The starting design is a 64-residue minibinder modelled against para-aminobenzoate synthase glutamine amidotransferase component II. All structures and binding effects described here are computed predictions, not experimental findings.

Target sequence: MKKILFIDNYDSFSYTIIYYLKELSFECKVIKNDGFKKAKELEKFDFTHLIISPGPHSPKESKLSLKAIKYFKKNKKILGICLGHQCIAEIFGGRVSKMQNPMHGKISKLYFKKDPIFKGIKKEIEICLYHSLHISSMPEKCKILAHNSENIIMAIKHKKYPIYGLQFHPEAVLTQKGKKILKNFMKL

Starting design: MTKEEKAKHKYAVRIARKYIRFHYEKGVIQNEEQEEETARHLSITNGVSEEEIREIIKEVRDEL

The binder rests on the target with two helices. From the first helix and the loop after it, Lys18, Tyr19, Phe22, His23, Lys26 and Val28 cover a target helix bearing Tyr15, Thr16, Ile18 and Tyr19. From the second, His41 and Ile44 reach target Ser12, Phe13, Gly105 and Tyr130, while Thr45 forms backbone hydrogen bonds with a target loop at Val173 and Leu174. Binder Tyr11, Ile15 and Asn46 gather around target Val173.

## Round 1: T45F

Predicted affinity is higher with T45F, and this variant becomes the current lead. Binder Thr45 touches target Phe13 and Ala172. Phenylalanine keeps these contacts and the backbone hydrogen bonds, and extends to target Cys128, Tyr130, His169 and Glu171. The ring appears to fill a pocket that threonine is too short to occupy.

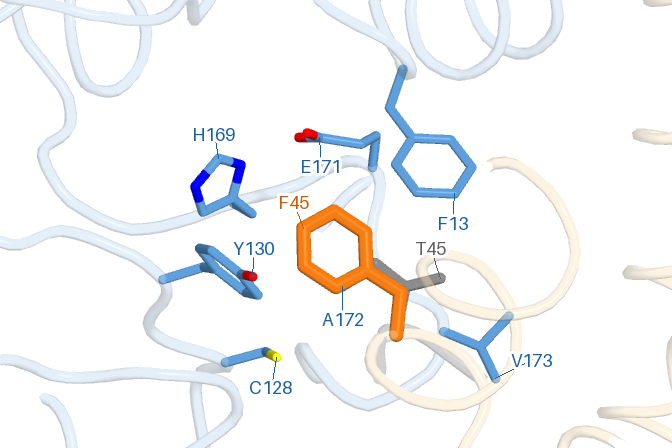
T45F, with the old side chain in gray, the new one in orange, and target residues including Phe13, Cys128, Tyr130 and His169 in blue. Only one of the repeated predictions is pictured each time, with dashes for its possible hydrogen bonds; the text counts only contacts that most of the models share.

## Round 2: L42Y

Computed binding goes down with L42Y, so the lead is unchanged. On the binder's second helix, Leu42 lies against target Phe13, whereas tyrosine hydrogen-bonds to target Thr16. Binder Lys18 also gains a salt bridge to target Glu23, and binder His23 a hydrogen bond to the target's Ser12 backbone. These polar gains apparently fail to repay the lost hydrophobic contact.

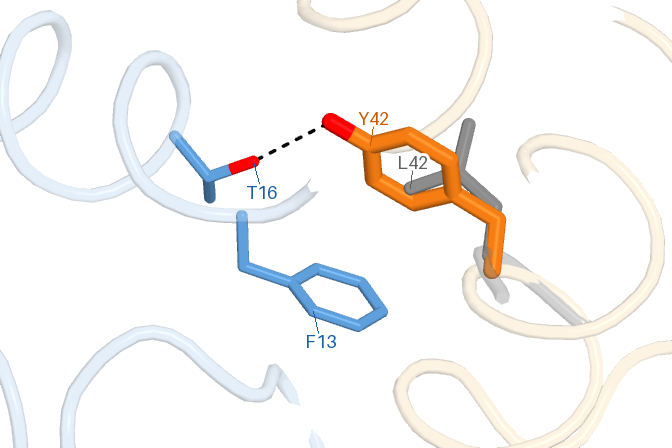
L42Y beside target Phe13 and Thr16.

## Round 3: F45Y

F45Y is predicted to destabilize the complex relative to the lead and is dropped. Tyrosine adds a hydrogen bond to target His169 but loses contact with Tyr130, and binder Glu37 leaves target Ser12. The hydroxyl may be costly to bury, or may nudge the ring out of its better position.

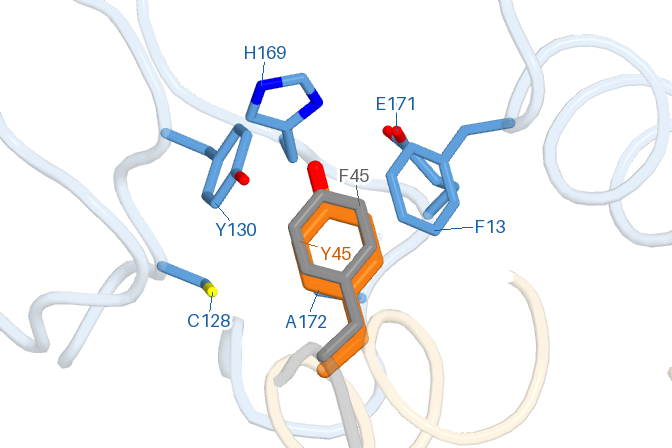
F45Y among target Phe13, Cys128, Tyr130, His169, Glu171 and Ala172.

## Round 4: G47V

With G47V, predicted affinity is much lower, and glycine stays. Binder Gly47 sits in the loop after the second helix and only grazes target Leu174. The variant cannot be placed reliably on the target, so no contacts explain the loss. The turn may need a backbone shape that glycine adopts easily and branched valine resists.

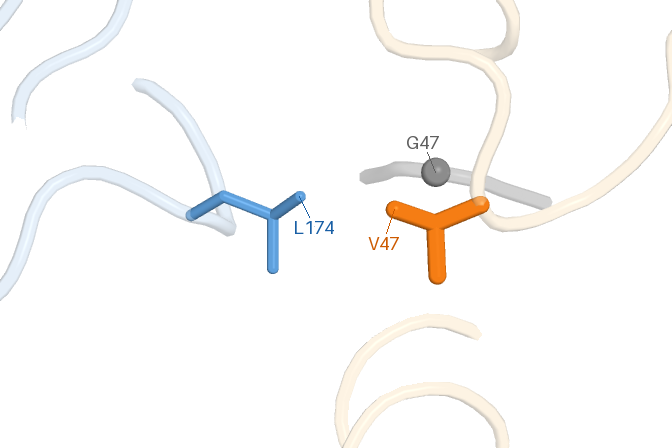
G47V next to target Leu174.

## Round 5: L42Q

L42Q lowers predicted affinity and is not kept. Like tyrosine, glutamine exchanges the binder leucine's contact with target Phe13 for a hydrogen bond to Thr16. Since quite different side chains make the same trade with the same result, nonpolar packing seems the more valuable interaction here.

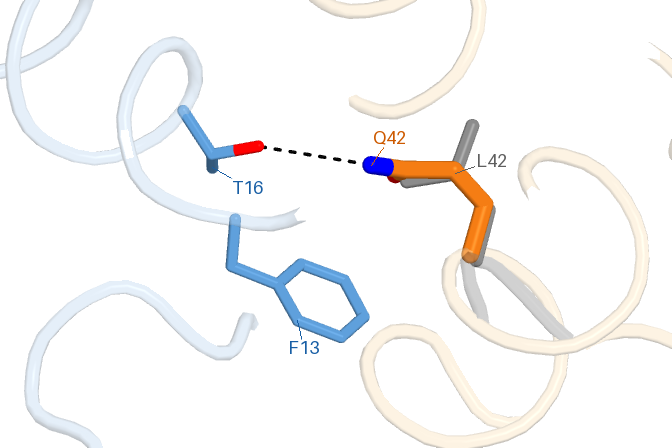
L42Q with target Phe13 and Thr16.

## Round 6: K18E

The swap K18E is predicted to destabilize the complex, leaving the lead as it is. Lys18, on the binder's first helix, rests on target Tyr19. Glutamate keeps that contact and adds a hydrogen bond to the same residue, but brings a negative charge close to target Glu23. Binder Glu37 also loses touch with target Ser12. Charge repulsion plausibly outweighs the new bond.

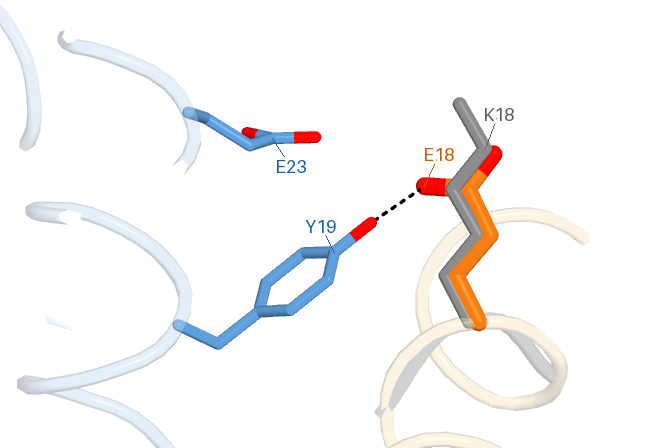
K18E near target Tyr19 and Glu23.

## Round 7: K18M

Computed binding goes down sharply with K18M, and the swap is set aside. Methionine could in principle lie against target Tyr19 as lysine does, yet the variant has no dependable modelled position. Because methionine is neutral, repulsion cannot account for every loss at this site, and lysine's own charge may matter.

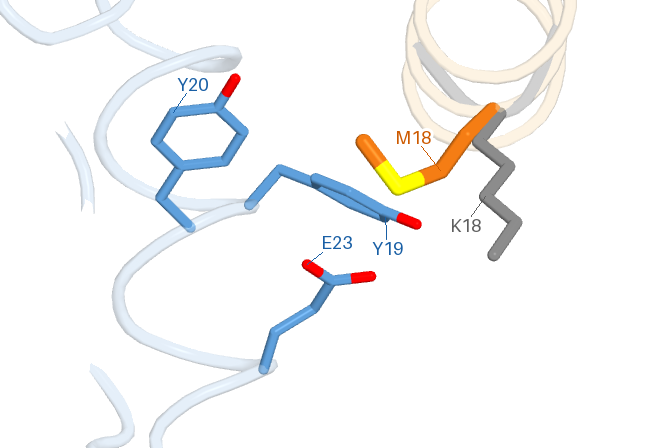
K18M overlaid on the earlier design's pose, with target Tyr19, Tyr20 and Glu23.

## Round 8: K18L

K18L gives much lower predicted affinity, so the binder retains Lys18. The docking is too uncertain to show whether leucine still meets target Tyr19. Both nonpolar replacements cost more than glutamate does, which suggests a site that favors a polar tip, preferably a positive one given the nearby target Glu23.

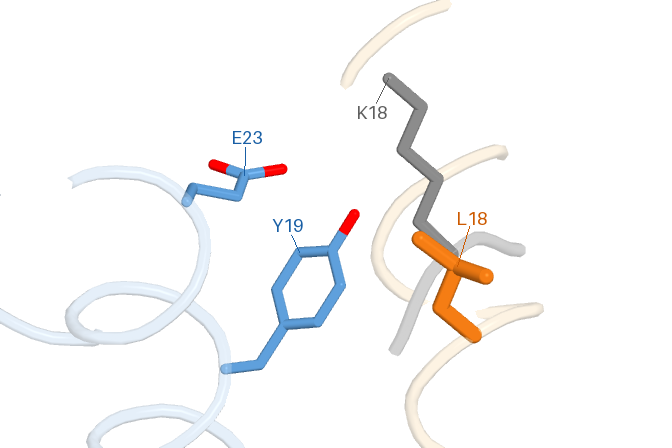
K18L alongside target Tyr19 and Glu23.

## Round 9: F45W

F45W is predicted to destabilize the complex severely, and Phe45 remains. The binder's phenyl ring fits among target Cys128, Tyr130, His169 and their neighbors, while tryptophan yields no trustworthy arrangement. Together with the tyrosine result, this points to a pocket with little room beyond phenylalanine.

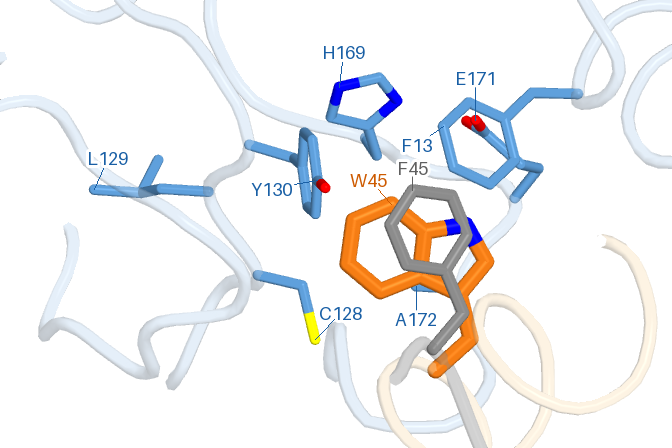
F45W amid target residues including Phe13, Cys128, Leu129, Tyr130 and His169.

## Round 10: V28W

Predicted affinity is far lower for V28W than for the lead, which keeps valine. Binder Val28 leans on target Tyr15 from the loop between the first two helices. With tryptophan, the binder's placement becomes uncertain. Crowding by the large ring is a possible cause, though there are no reliable contacts to confirm it.

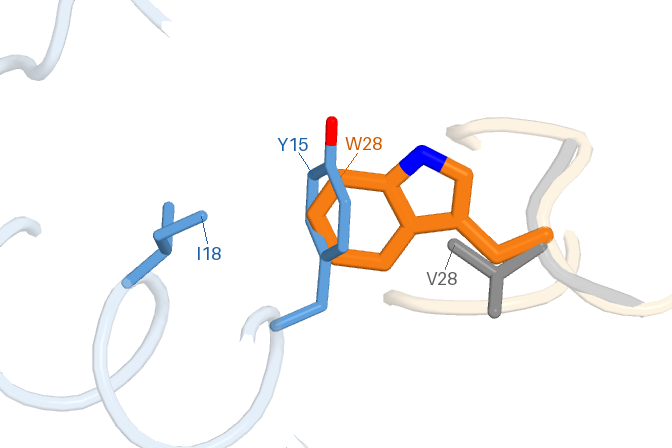
V28W superimposed on the earlier design's pose, with target Tyr15 and Ile18.

## Round 11: H23F

Computed binding goes up with H23F, making T45F+H23F the current lead. In the previous lead, His23 on the binder's first helix touches target Tyr15 but lacks its original hydrogen bond to Ser12. Phenylalanine spreads across target Phe13, Tyr15 and Thr16, although binder Phe45 loses contact with target Tyr130. A nonpolar ring probably suits this aromatic patch better than polar histidine does.

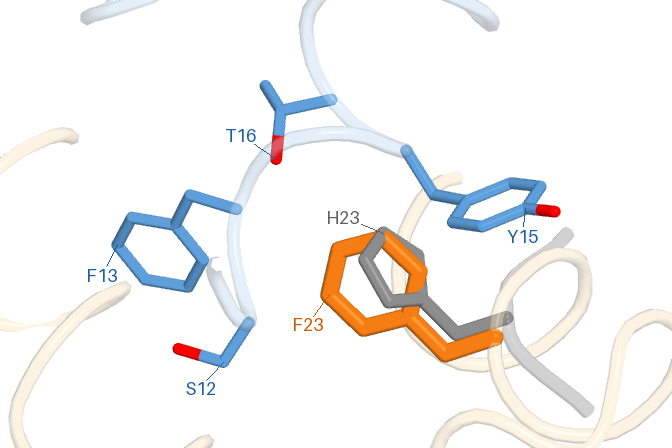
H23F facing target Ser12, Phe13, Tyr15 and Thr16.

## Round 12: N46M

For N46M, predicted affinity is lower, and the swap is not carried forward. At the end of the binder's second helix, asparagine and methionine both touch target Val173, so the contacts do not explain the difference. Asparagine often supports the backbone at helix ends and may do so here.

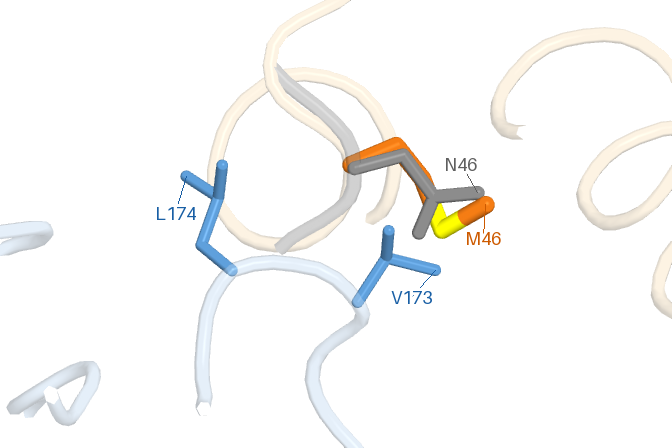
N46M beside target Val173 and Leu174.

## Round 13: F22E

F22E sends computed binding down steeply, and the lead stands. Phe22, on the binder's first helix, covers target Tyr15, Ile18, Tyr19 and Lys22. The glutamate variant settles into no credible binding position. Although target Lys22 offers an opposite charge, a carboxylate is probably a poor substitute for a ring on this largely hydrophobic surface.

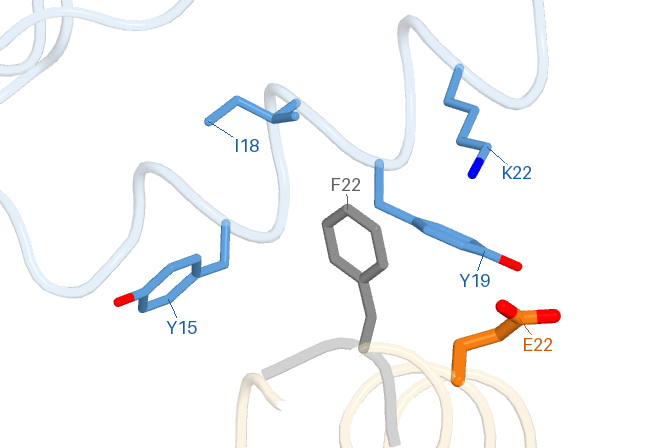
F22E with target Tyr15, Ile18, Tyr19 and Lys22.

## Round 14: F22L

F22L is predicted to destabilize the complex, so phenylalanine is retained. Leucine holds on to target Tyr15 and Tyr19 but no longer reaches Ile18 or Lys22. Binder Tyr19 also loses a hydrogen bond to target Tyr20, and binder Phe23 leaves target Thr16. In exchange, binder Lys18 forms a salt bridge with target Glu23, and binder His41 meets target Tyr130. The loss is milder than with glutamate, suggesting that both hydrophobicity and the ring's breadth count.

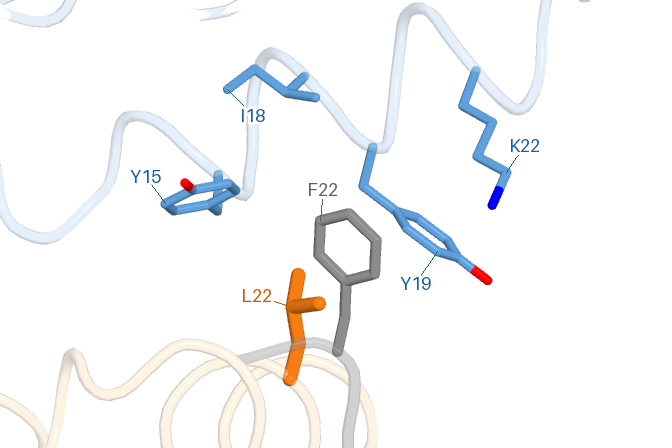
F22L against target Tyr15, Ile18, Tyr19 and Lys22.

## Round 15: Y19V

Predicted affinity is much higher with Y19V, and the current lead becomes T45F+H23F+Y19V. Tyr19 on the binder's first helix contacts the target's Thr16, Tyr19 and Tyr20, with a hydrogen bond to the last. Valine keeps target Thr16 and Tyr19 but gives up Tyr20, while binder Phe45 regains target Tyr130.

The contacts alone do not explain so large a gain. One reading is that the bulky tyrosine props the surfaces apart, and compact valine lets the binder seat better.

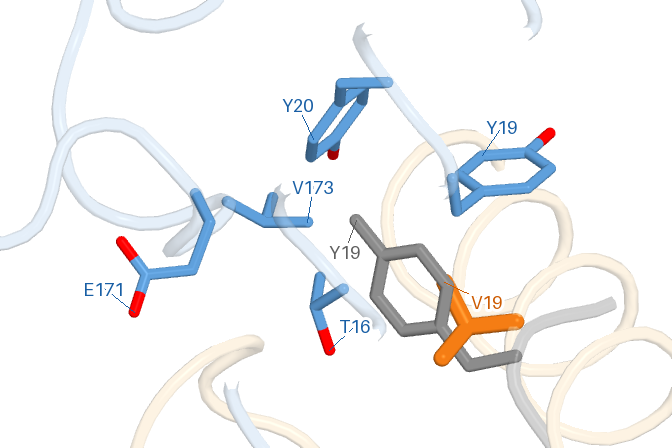
Y19V with the target's Thr16, Tyr19, Tyr20, Glu171 and Val173.

## Round 16: F23V

With F23V, computed binding goes down, and the lead keeps Phe23. The ring spans target Phe13, Tyr15 and Thr16, whereas valine only brushes Tyr15. Binder Ile15 gains contact with target Tyr20, and target Ser12 picks up packing from binder Glu37 and a hydrogen bond from binder His41. These additions seem insufficient to offset the uncovered patch.

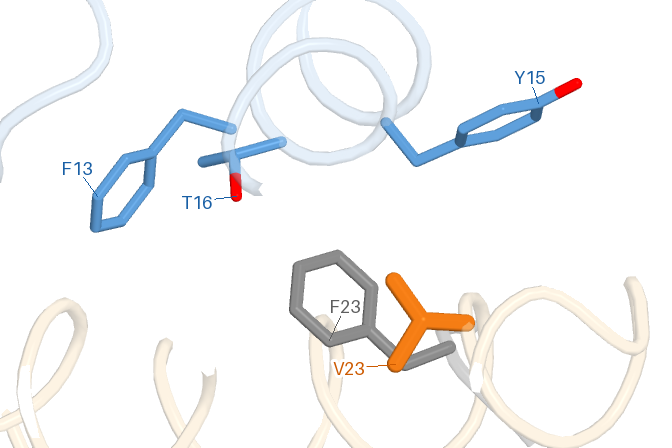
F23V near target Phe13, Tyr15 and Thr16.

## The final design and the target's preferences

The best design in the series is T45F+H23F+Y19V. Its predicted affinity is much higher than that of the starting design, and its interface is modelled with confidence.

Final design: MTKEEKAKHKYAVRIARKVIRFFYEKGVIQNEEQEEETARHLSIFNGVSEEEIREIIKEVRDEL

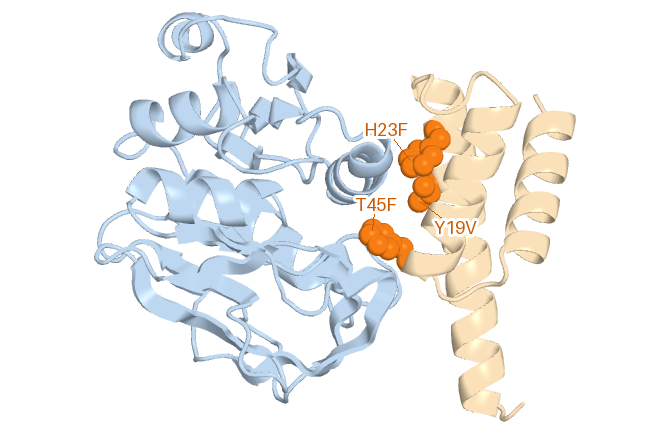
The whole final complex, with the target in pale blue, the binder in pale orange and the side chains that differ from the start as orange spheres.

The predictions favor an interface carried by three binder phenylalanines. Phe45 occupies the pocket lined by target Cys128, Tyr130, His169, Glu171 and Ala172, while its backbone pairs with target Val173 and Leu174. Threonine appears too small there, and tyrosine and tryptophan too polar or too large. Binder Phe22 and Phe23 cover the target helix from Phe13 to Lys22, where the smaller or more polar alternatives tried all give lower predicted affinity.

Around these rings, the predictions favor a binder with compact valine at 19, positively charged lysine at 18 and nonpolar leucine at 42, along with Val28, Asn46 and Gly47. They argue against extra bulk at loop positions 28 and 47, acidic residues at 18 or 22, and nonpolar residues at 18. They also disfavor trading packing for a side-chain hydrogen bond, which lowers computed binding at both 42 and 45.